User: A glutamate sits among phenylalanines on a largely helical face of enterobactin synthase component D from Pseudoduganella namucuonensis. That face is the target for a nanobody.

The target sequence is: MDDSLASNIADTIIDQHERQLLAGPWRFSQGLSLVFSAKESFFKAAFPLVKRYFDFDGVRMVDIDYAAKRFSLRVAEPLAPELPRGRILTGSFQYDEKSVFTVLAQRPSLS

The starting nanobody is: EVQLVESGGGVVQPGGSLRLSCVASRIIVSLHAWAWYRQTPGNQRDWLATILGSGDKFYADSVKGRFTVSRDNAKNTVYLQMNSLRPEDTALYYCRDWPLKYWGQGTLVTVSS

Predicted complex (target, then binder):
């Protein structure tokens, strides 16, 4: 994600708390790519349970461990019986200079 | 200003096929999520299909097996291939990108004998 695009869409991807998480060692555009990719990974994993479209603001990133390459998401609204507001899901990420890749560490169906 | 322009709608007989296109202006989006919706008068827009930045695709049960979403990143275009069309598919069809969440004007599909 280039810096111009990142500036234009940041408020639609992240809230203020998530923006503070991105104040770490990465460029803002890399951090935003991490959040976007993580929310896509959540959508992919959650869709079999939710079975409808939901906006990516239905989940929030609440922690990033840059050294361990892990992140945590919190469910922001009730999406399914298995995905109540407040549930935490964790994942890992990999990256290179151009891309960030994410995977959830656990399936949403395992409460 | 950002615009999403849907095209490819028209009149088709039951059992027919159409391919809708969605072209985005001022967005160079190869990793964004894209979705198709449809709307009949007096109703909310119904979600039909999504393609993620990863390329993974998801469908509403009502269209699974008949509709296919795809994307050509070089043309900055998203497609909806609609096969085995039914009169119930008659609607105004919209594309939408995430995260910007703009709506276009839509393209009308009419399925009738």
């Amino acid at each position: 994600m280039d810096d111009s695009l990142a500036s234009n869409i940041a408020d639609t991807i992240i809230d203020q708390h998530e923006r503070q998480l991105l104040a770490g060692p990465w460029r803002f555009s890399q951090g935003l790519s991490l959040v976007f990719s993580a929310k896509e990974s959540f959508f992919k994993a959650a869709f079999p349970l939710v079975k409808r479209y939901f906006d990516f603001d239905g989940v929030r990133m609440v922690d990033i461990d840059y050294a361990a390459k892990r992140f945590s998401l919190r469910v922001a609204e009730p999406l399914a019986p298995e995905l109540p507001r407040g549930r935490i899901l964790t994942g890992s990420f990999q990256y290179d200079e151009k891309s960030v890749f994410t995977v959830l560490a656990q399936r949403p169906s395992l409460s | 200003e950002v615009q999403l322009v849907e095209s490819g709608g028209g009149v088709v007989q039951p059992g027919g096929s159409l391919r809708l296109s969605c072209v985005a202006s001022r967005i160079i989006v190869s990793l964004h999520a894209w979705a198709w919706y449809r709307q009949t008068p007096g109703n909310q827009r119904d979600w039909l299909a999504t393609i993620l930045g990863s390329g993974d695709k998801f469908y509403a049960d009502s269209v699974k097996g008949r509709f296919t979403v795809s994307r050509d990143n070089a043309k900055n275009t998203v497609y909806l291939q609609m096969n085995s069309l039914r009169p119930e598919d008659t609607a105004l069809y919209y594309c939408r990108d995430w995260p910007l969440k703009y709506w276009g004007q839509g393209t009308l599909v009419t399925v009738s004998s």

How do they meet?

Model: The structures and binding effects here all come from a model, with no experiment behind them. Numbering runs sequentially along each chain, with no antibody scheme. The glutamate is the target's Glu40, near its Phe36, Phe43 and Phe56. The binder's CDR2 covers Glu40 through Phe47, while CDR3 reaches Phe36, Phe56, Asp55, Asp57 and the helix bearing Ile9. Each design is compared with the template, the best so far.

User: With histidine 32 to phenylalanine in the binder, is predicted binding tightened or loosened?

Model: Seemingly neither. In CDR1, His32 only grazes the target's Phe36, whereas phenylalanine rests against Leu5, Ile9 and Phe36. The hydrophobic match brings no clear gain, so the template stands.

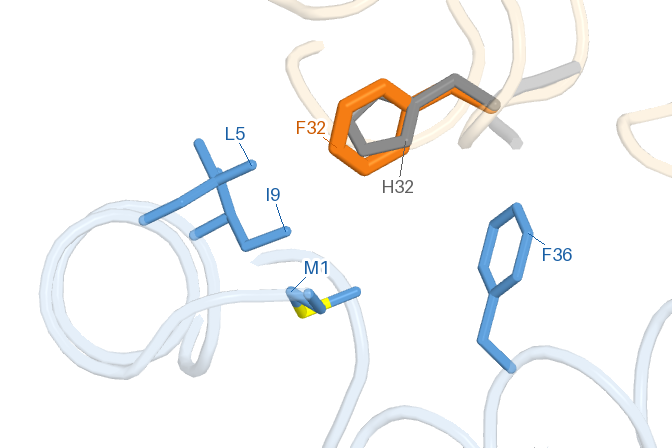
Histidine 32 to phenylalanine, with the old side chain gray, the new one orange, and target Met1, Leu5, Ile9 and Phe36 blue. These views use one predicted model apiece and draw its polar contacts as dashes; the discussion ignores those that don't recur across predictions.

User: Would the binder bind better or worse after leucine 52 to threonine and proline 99 to isoleucine?

Model: Far worse, the model predicts, with no reliable pose. In the template, CDR2's Leu52 lies against target Glu40, Phe43 and Phe56, and CDR3's Pro99 against Thr12 and Ile13, its backbone hydrogen-bonding to Thr12. Shortening the leucine or freeing the loop could be responsible.

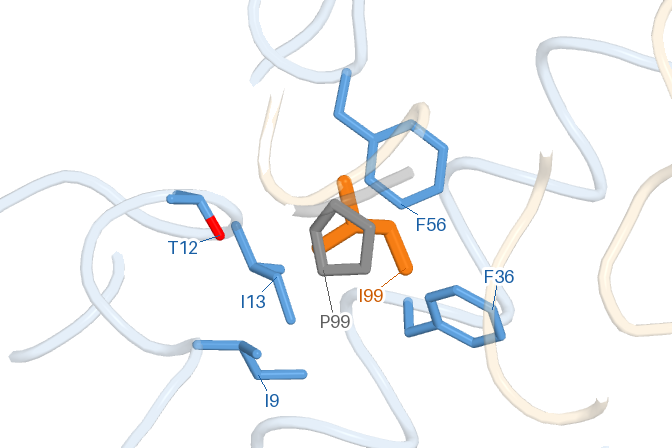
Proline 99 to isoleucine near target Thr12, Ile13 and Phe36.

User: Is modelled binding preserved in the histidine 32 to arginine variant?

Model: Yes, essentially preserved. Arginine brushes the target's Ile9 and Phe36, and the binder's Leu52 picks up target Lys44. Position 32 seems permissive in this template, which stays unchanged.

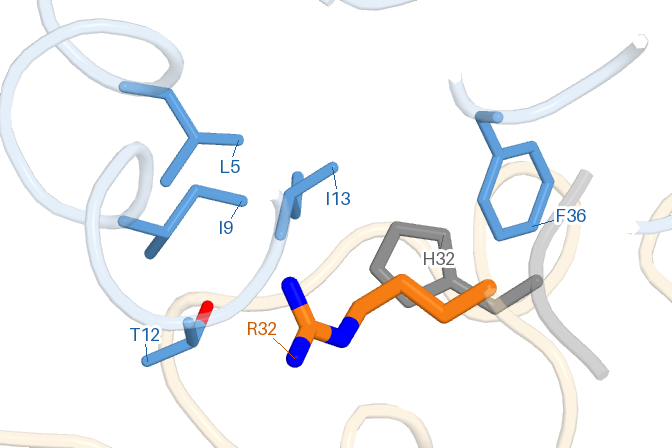
Histidine 32 to arginine near target Ile9 and Phe36.

User: Do threonine 50 to arginine and proline 99 to arginine tend to improve or spoil binding?

Model: They tend to spoil it in the prediction, and the pose becomes uncertain. The binder's Thr50, in CDR2, only skims target Tyr53, while Pro99 sits against Thr12 and Ile13. Either spot may be unsuited to a long, charged side chain.

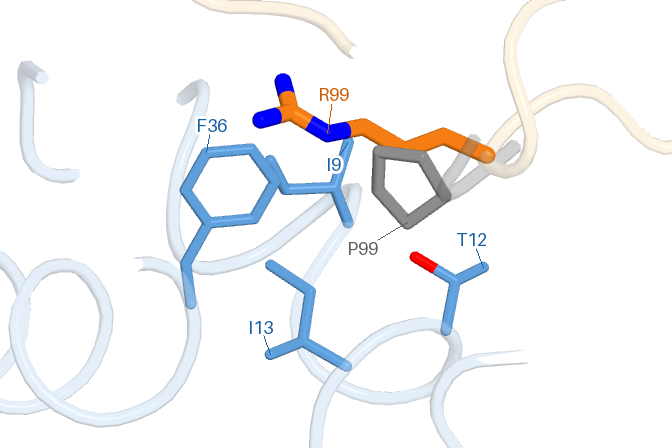
Proline 99 to arginine near target Ile9, Thr12 and Ile13.

User: With glycine 53 to lysine, is binding tightened or loosened?

Model: Neither, by the look of the model. This CDR2 residue hydrogen-bonds to target Glu40 through its backbone, which lysine can also do. Salt bridges from binder Arg96 to target Asp55 and binder Lys101 to target Asp57 disappear without evident net cost. The template keeps glycine.

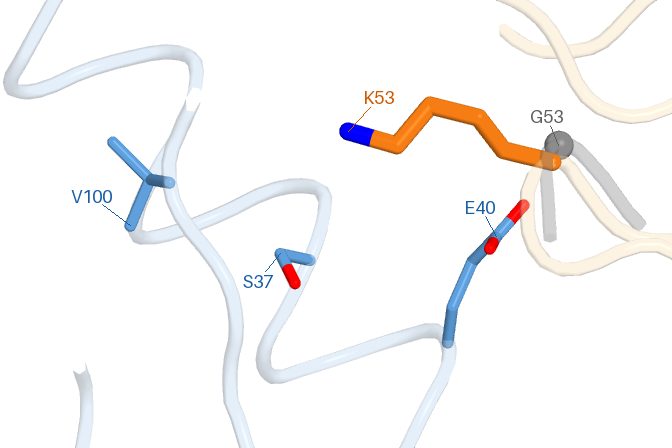
Glycine 53 to lysine near target Ser37 and Glu40.

User: Would it bind better or worse after histidine 32 to phenylalanine and lysine 101 to glycine?

Model: Worse, according to the prediction, and without a dependable pose. Phe32 alone is neutral, which points to the loss of CDR3's Lys101. Glycine cannot pair with the target's Asp55 or Asp57, and may also slacken the loop.

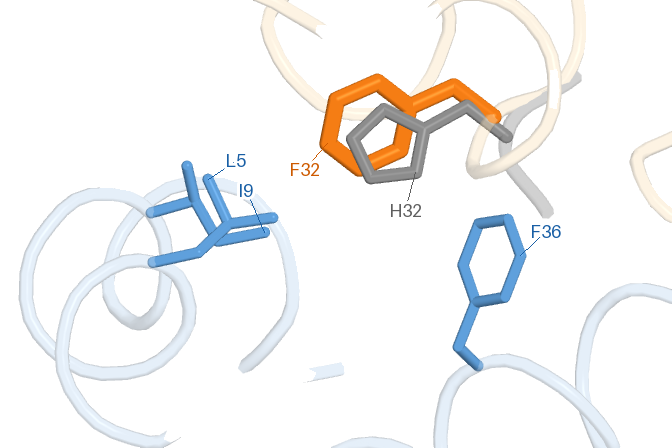
Histidine 32 to phenylalanine near target Leu5, Ile9 and Phe36.

User: Is binding preserved with leucine 31 to phenylalanine and phenylalanine 58 to proline?

Model: No, predicted binding is greatly reduced, and the pose is in doubt. CDR1's Leu31 hardly reaches target Phe36, but CDR2's Phe58 nestles against Phe43, Lys44 and Phe47. Losing that ring is the likelier cause, though neither change is isolated.

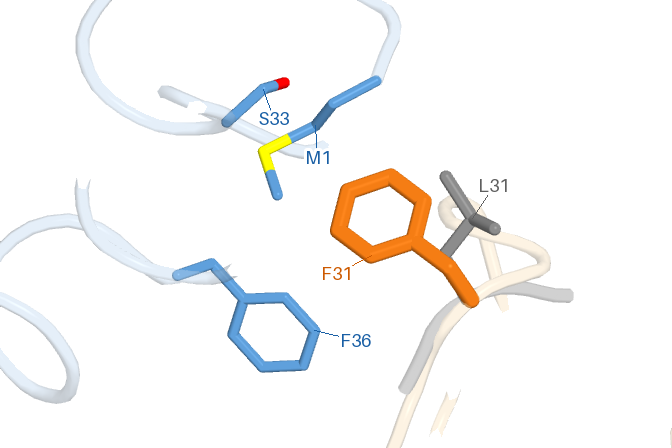
Leucine 31 to phenylalanine, laid onto the template's pose, near target Met1, Ser33 and Phe36.

User: Do histidine 32 to phenylalanine and proline 99 to glutamine tend to improve or spoil binding?

Model: They tend to improve it in the model, and this design becomes the template. Phe32 meets target Ile9 and Phe36. Position 99 leaves Thr12 and Ile13, and glutamine lies against Phe36 and Phe56. The binder's Trp98 trades Phe36 for Glu40 and Phe43, and its Leu31 reaches Met1. Since Phe32 alone is neutral, the gain presumably needs Gln99, perhaps to resettle CDR3.

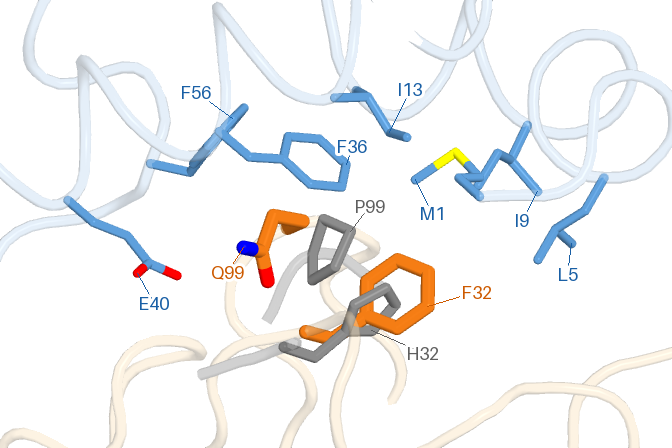
Proline 99 to glutamine and histidine 32 to phenylalanine near target Ile9, Phe36, Glu40 and Phe56.

User: With aspartate 56 to proline, is binding tightened or loosened?

Model: Sharply loosened, by the look of the prediction, with no convincing pose. The binder's Asp56, in CDR2, lies against target Lys44 and forms a salt bridge with it. Proline removes the charge and constrains the backbone, and either could matter.

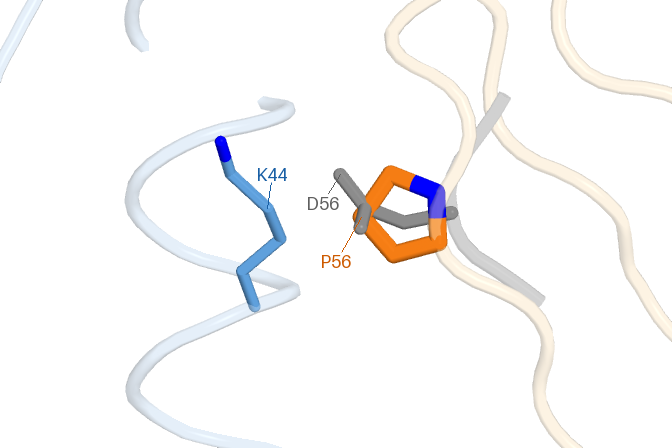
Aspartate 56 to proline beside target Lys44.

User: Would it bind better or worse after phenylalanine 58 to serine and tyrosine 59 to histidine?

Model: Much worse, apparently, and the model cannot place it reliably. The binder's Tyr59 only brushes target Phe47, so suspicion falls mainly on position 58. A small, polar serine cannot cover the target's Phe43 and Phe47 as a ring does.

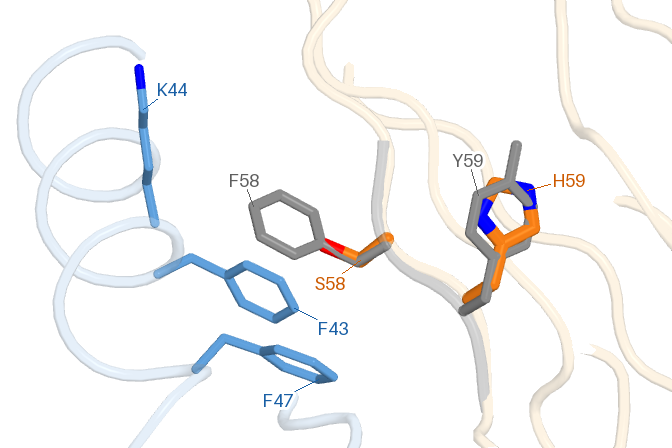
Phenylalanine 58 to serine and tyrosine 59 to histidine, laid onto the template's pose, near target Phe43, Lys44 and Phe47.

User: Is binding preserved with phenylalanine 32 to leucine and phenylalanine 58 to arginine?

Model: No, it is predicted to fall steeply, leaving the pose unresolved. Leucine offers less surface to target Ile9 and Phe36, and arginine would bring positive charge beside target Lys44. Every replacement of binder Phe58 so far fares badly, though always alongside another change.

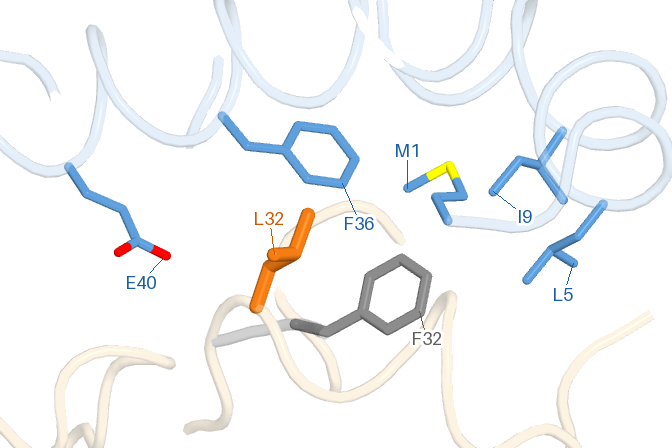
Phenylalanine 32 to leucine, laid onto the template's pose, near target Leu5, Ile9 and Phe36.

User: Do arginine 26 to isoleucine and leucine 31 to arginine tend to improve or spoil binding?

Model: They spoil predicted binding badly. In CDR1, position 26 loses its faint touch on target Leu5, and Arg31 only grazes Met1, where leucine sits snugly. Hydrogen bonds from binder Ser54 to target Glu40 and binder Trp98 to the target's Phe54 backbone vanish, as does binder Leu100's contact with Thr12. The disturbance appears to spread beyond CDR1.

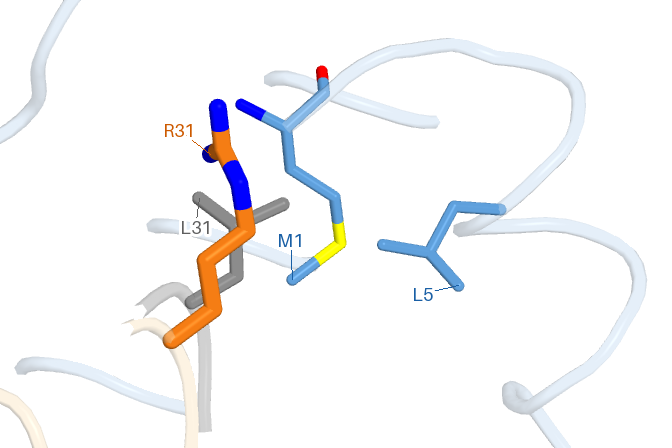
Leucine 31 to arginine near target Met1 and Leu5.

User: With threonine 50 to tryptophan and leucine 52 to glutamine, is binding tightened or loosened?

Model: Greatly loosened in the model, which finds no trustworthy pose. Tryptophan may be too bulky where threonine skims target Tyr53, and glutamine replaces a hydrophobic side chain resting on target Glu40. Their effects cannot be separated.

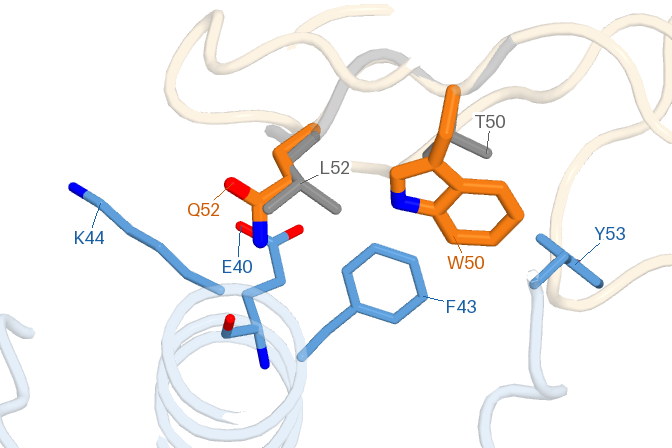
Leucine 52 to glutamine and threonine 50 to tryptophan, laid onto the template's pose, near target Glu40, Phe43 and Tyr53.

User: Would it bind better or worse after phenylalanine 32 to valine and leucine 100 to glycine?

Model: Far worse is the expectation, with the pose uncertain. The binder's Phe32 covers target Ile9 and Phe36, and CDR3's Leu100 covers Ile9, Thr12 and Ile13. Shrinking both probably leaves this hydrophobic patch poorly filled.

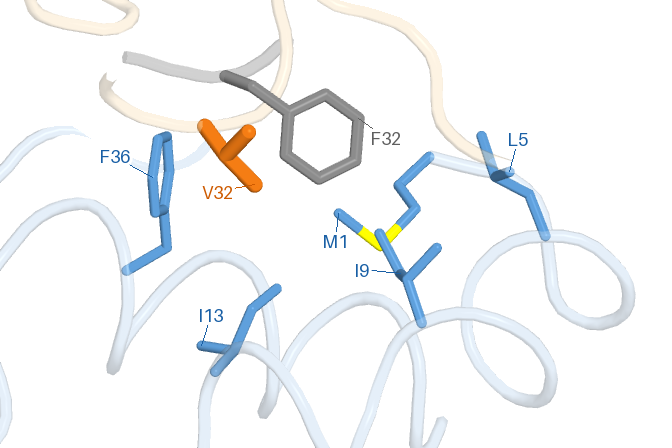
Phenylalanine 32 to valine near target Leu5, Ile9 and Phe36.

User: Is binding preserved with glutamine 99 to tryptophan and leucine 100 to aspartate?

Model: No, computed binding drops heavily, and no firm pose emerges. Tryptophan may crowd the space by target Phe36 and Phe56, while aspartate would put a charge against Ile9 and Ile13. Either could account for it.

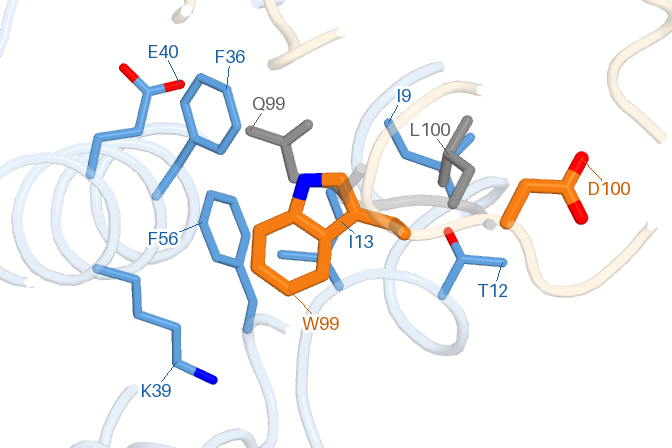
Glutamine 99 to tryptophan and leucine 100 to aspartate near target Ile9, Ile13, Phe36 and Phe56.

User: Does leucine 31 to aspartate tend to improve or spoil binding?

Model: It tends to improve predicted binding, and Asp31 joins the template. Unlike leucine, it only brushes target Met1, along with Phe36. However, binder Phe32 now settles on Met1 and binder Ile27 on Leu5, while binder Leu100 leaves Thr12. The benefit may be indirect, through a repositioned CDR1.

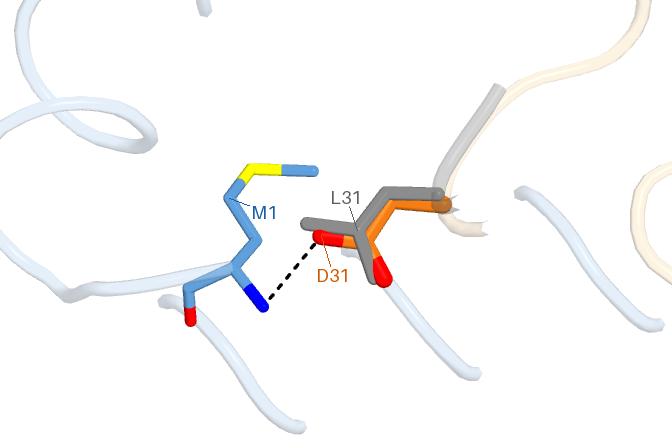
Leucine 31 to aspartate beside target Met1.

User: With lysine 57 to isoleucine and glutamine 99 to glutamate, is binding tightened or loosened?

Model: Tightened, by the look of the model, so both enter the template. The binder's position 57, in CDR2, has no lasting target contact either way. Glu99 keeps target Phe36 and Phe56 and adds Glu40, despite their like charges. Binder Ala33 gains packing and a backbone hydrogen bond with Glu40, and binder Leu100 reaches Phe36. Meanwhile the binder's Ile27, Phe32 and Ser54 let go of target Leu5, Ile9 and Glu40, respectively. These contacts do not clearly explain the gain, and neither change can take sole credit.

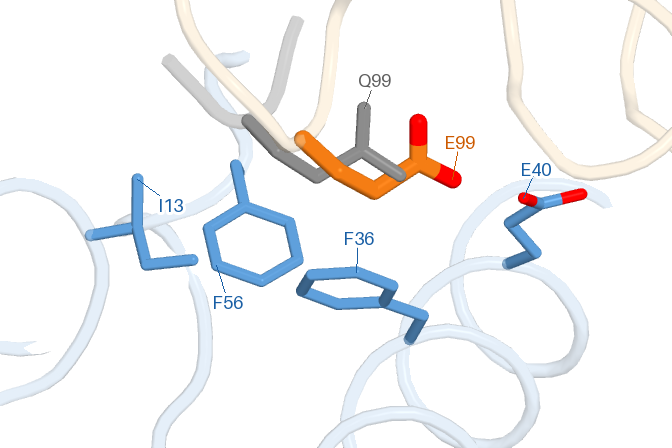
Glutamine 99 to glutamate near target Phe36, Glu40 and Phe56.

User: Would it bind better or worse after leucine 52 to glutamate and glutamate 99 to arginine?

Model: Much worse, the model suggests, with no settled pose. The binder's Leu52 rests on target Glu40 and Lys44, where glutamate could meet repulsion as well as attraction. Arg99 might complement Glu40, but may be too long to fit by the target's Phe36 and Phe56.

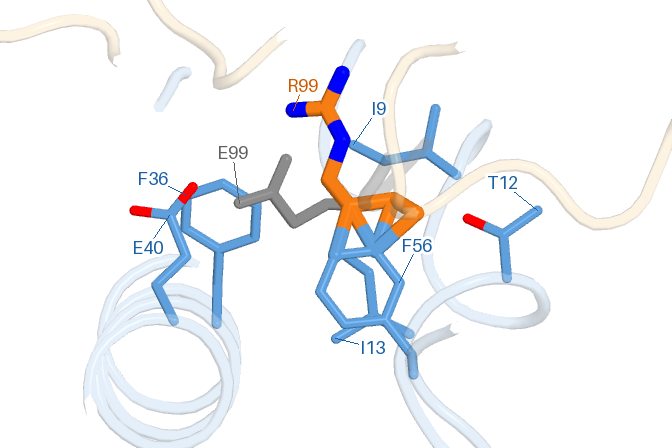
Glutamate 99 to arginine near target Phe36, Glu40 and Phe56.

User: Is binding preserved with phenylalanine 32 to histidine and glycine 53 to valine?

Model: No, predicted binding is much reduced. His32 merely grazes target Met1, giving up phenylalanine's packing there and on Phe36. Val53 keeps the backbone hydrogen bond to target Glu40 and presses against it, but binder Ala33 loses its hold on Glu40 and binder Trp98 leaves Lys39. Branched valine may crowd the glutamate, though the lost phenyl ring could matter as much.

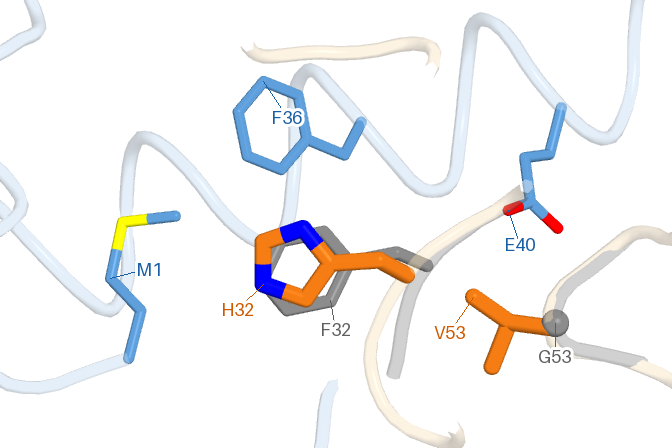
Phenylalanine 32 to histidine and glycine 53 to valine near target Met1, Phe36 and Glu40.

User: Which design comes out best, and what does this target want?

Model: The best carries leucine 31 to aspartate, histidine 32 to phenylalanine, lysine 57 to isoleucine and proline 99 to glutamate. It is predicted to bind far better than the start, with a confidently modelled interface.

Its sequence is: EVQLVESGGGVVQPGGSLRLSCVASRIIVSDFAWAWYRQTPGNQRDWLATILGSGDIFYADSVKGRFTVSRDNAKNTVYLQMNSLRPEDTALYYCRDWELKYWGQGTLVTVSS

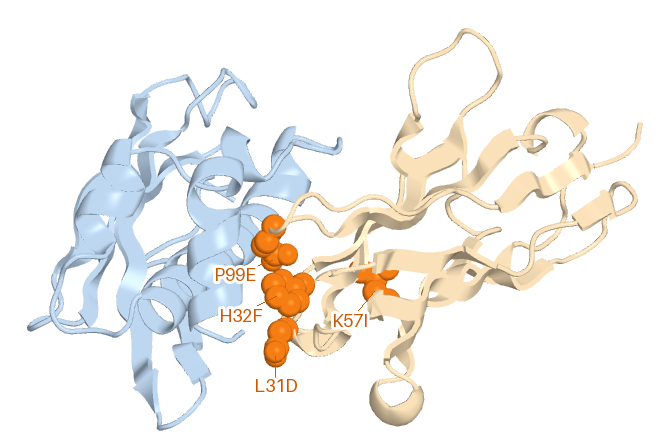
The whole final complex, with the target pale blue, the binder pale orange and side chains that differ from the start as orange spheres.

The predictions favor aromatic cover for the target's aromatic face: binder Phe58 on Phe43 and Phe47, Trp98 among Phe43, Tyr53 and Phe56, and framework Trp47 and Tyr37 by Tyr53. They also favor hydrophobic side chains at binder 32 and 100 over the target's Met1, Ile9 and Phe36, with aspartate alongside at binder 31.

Around target Glu40, they favor backbone hydrogen bonds from binder Ala33 and Gly53, leucine at 52, and glutamine or glutamate at 99. Charge pairs complete the site, binder Asp56 with target Lys44 and binder Lys101 with target Asp57.

In the binder, they argue against proline at 56, removing Lys101's side chain, replacing Phe58, polar residues at 52, bulk at 50, arginine or tryptophan at 99, and glycine or aspartate at 100. Most of these warnings rest on paired changes, so they are less certain for any one position.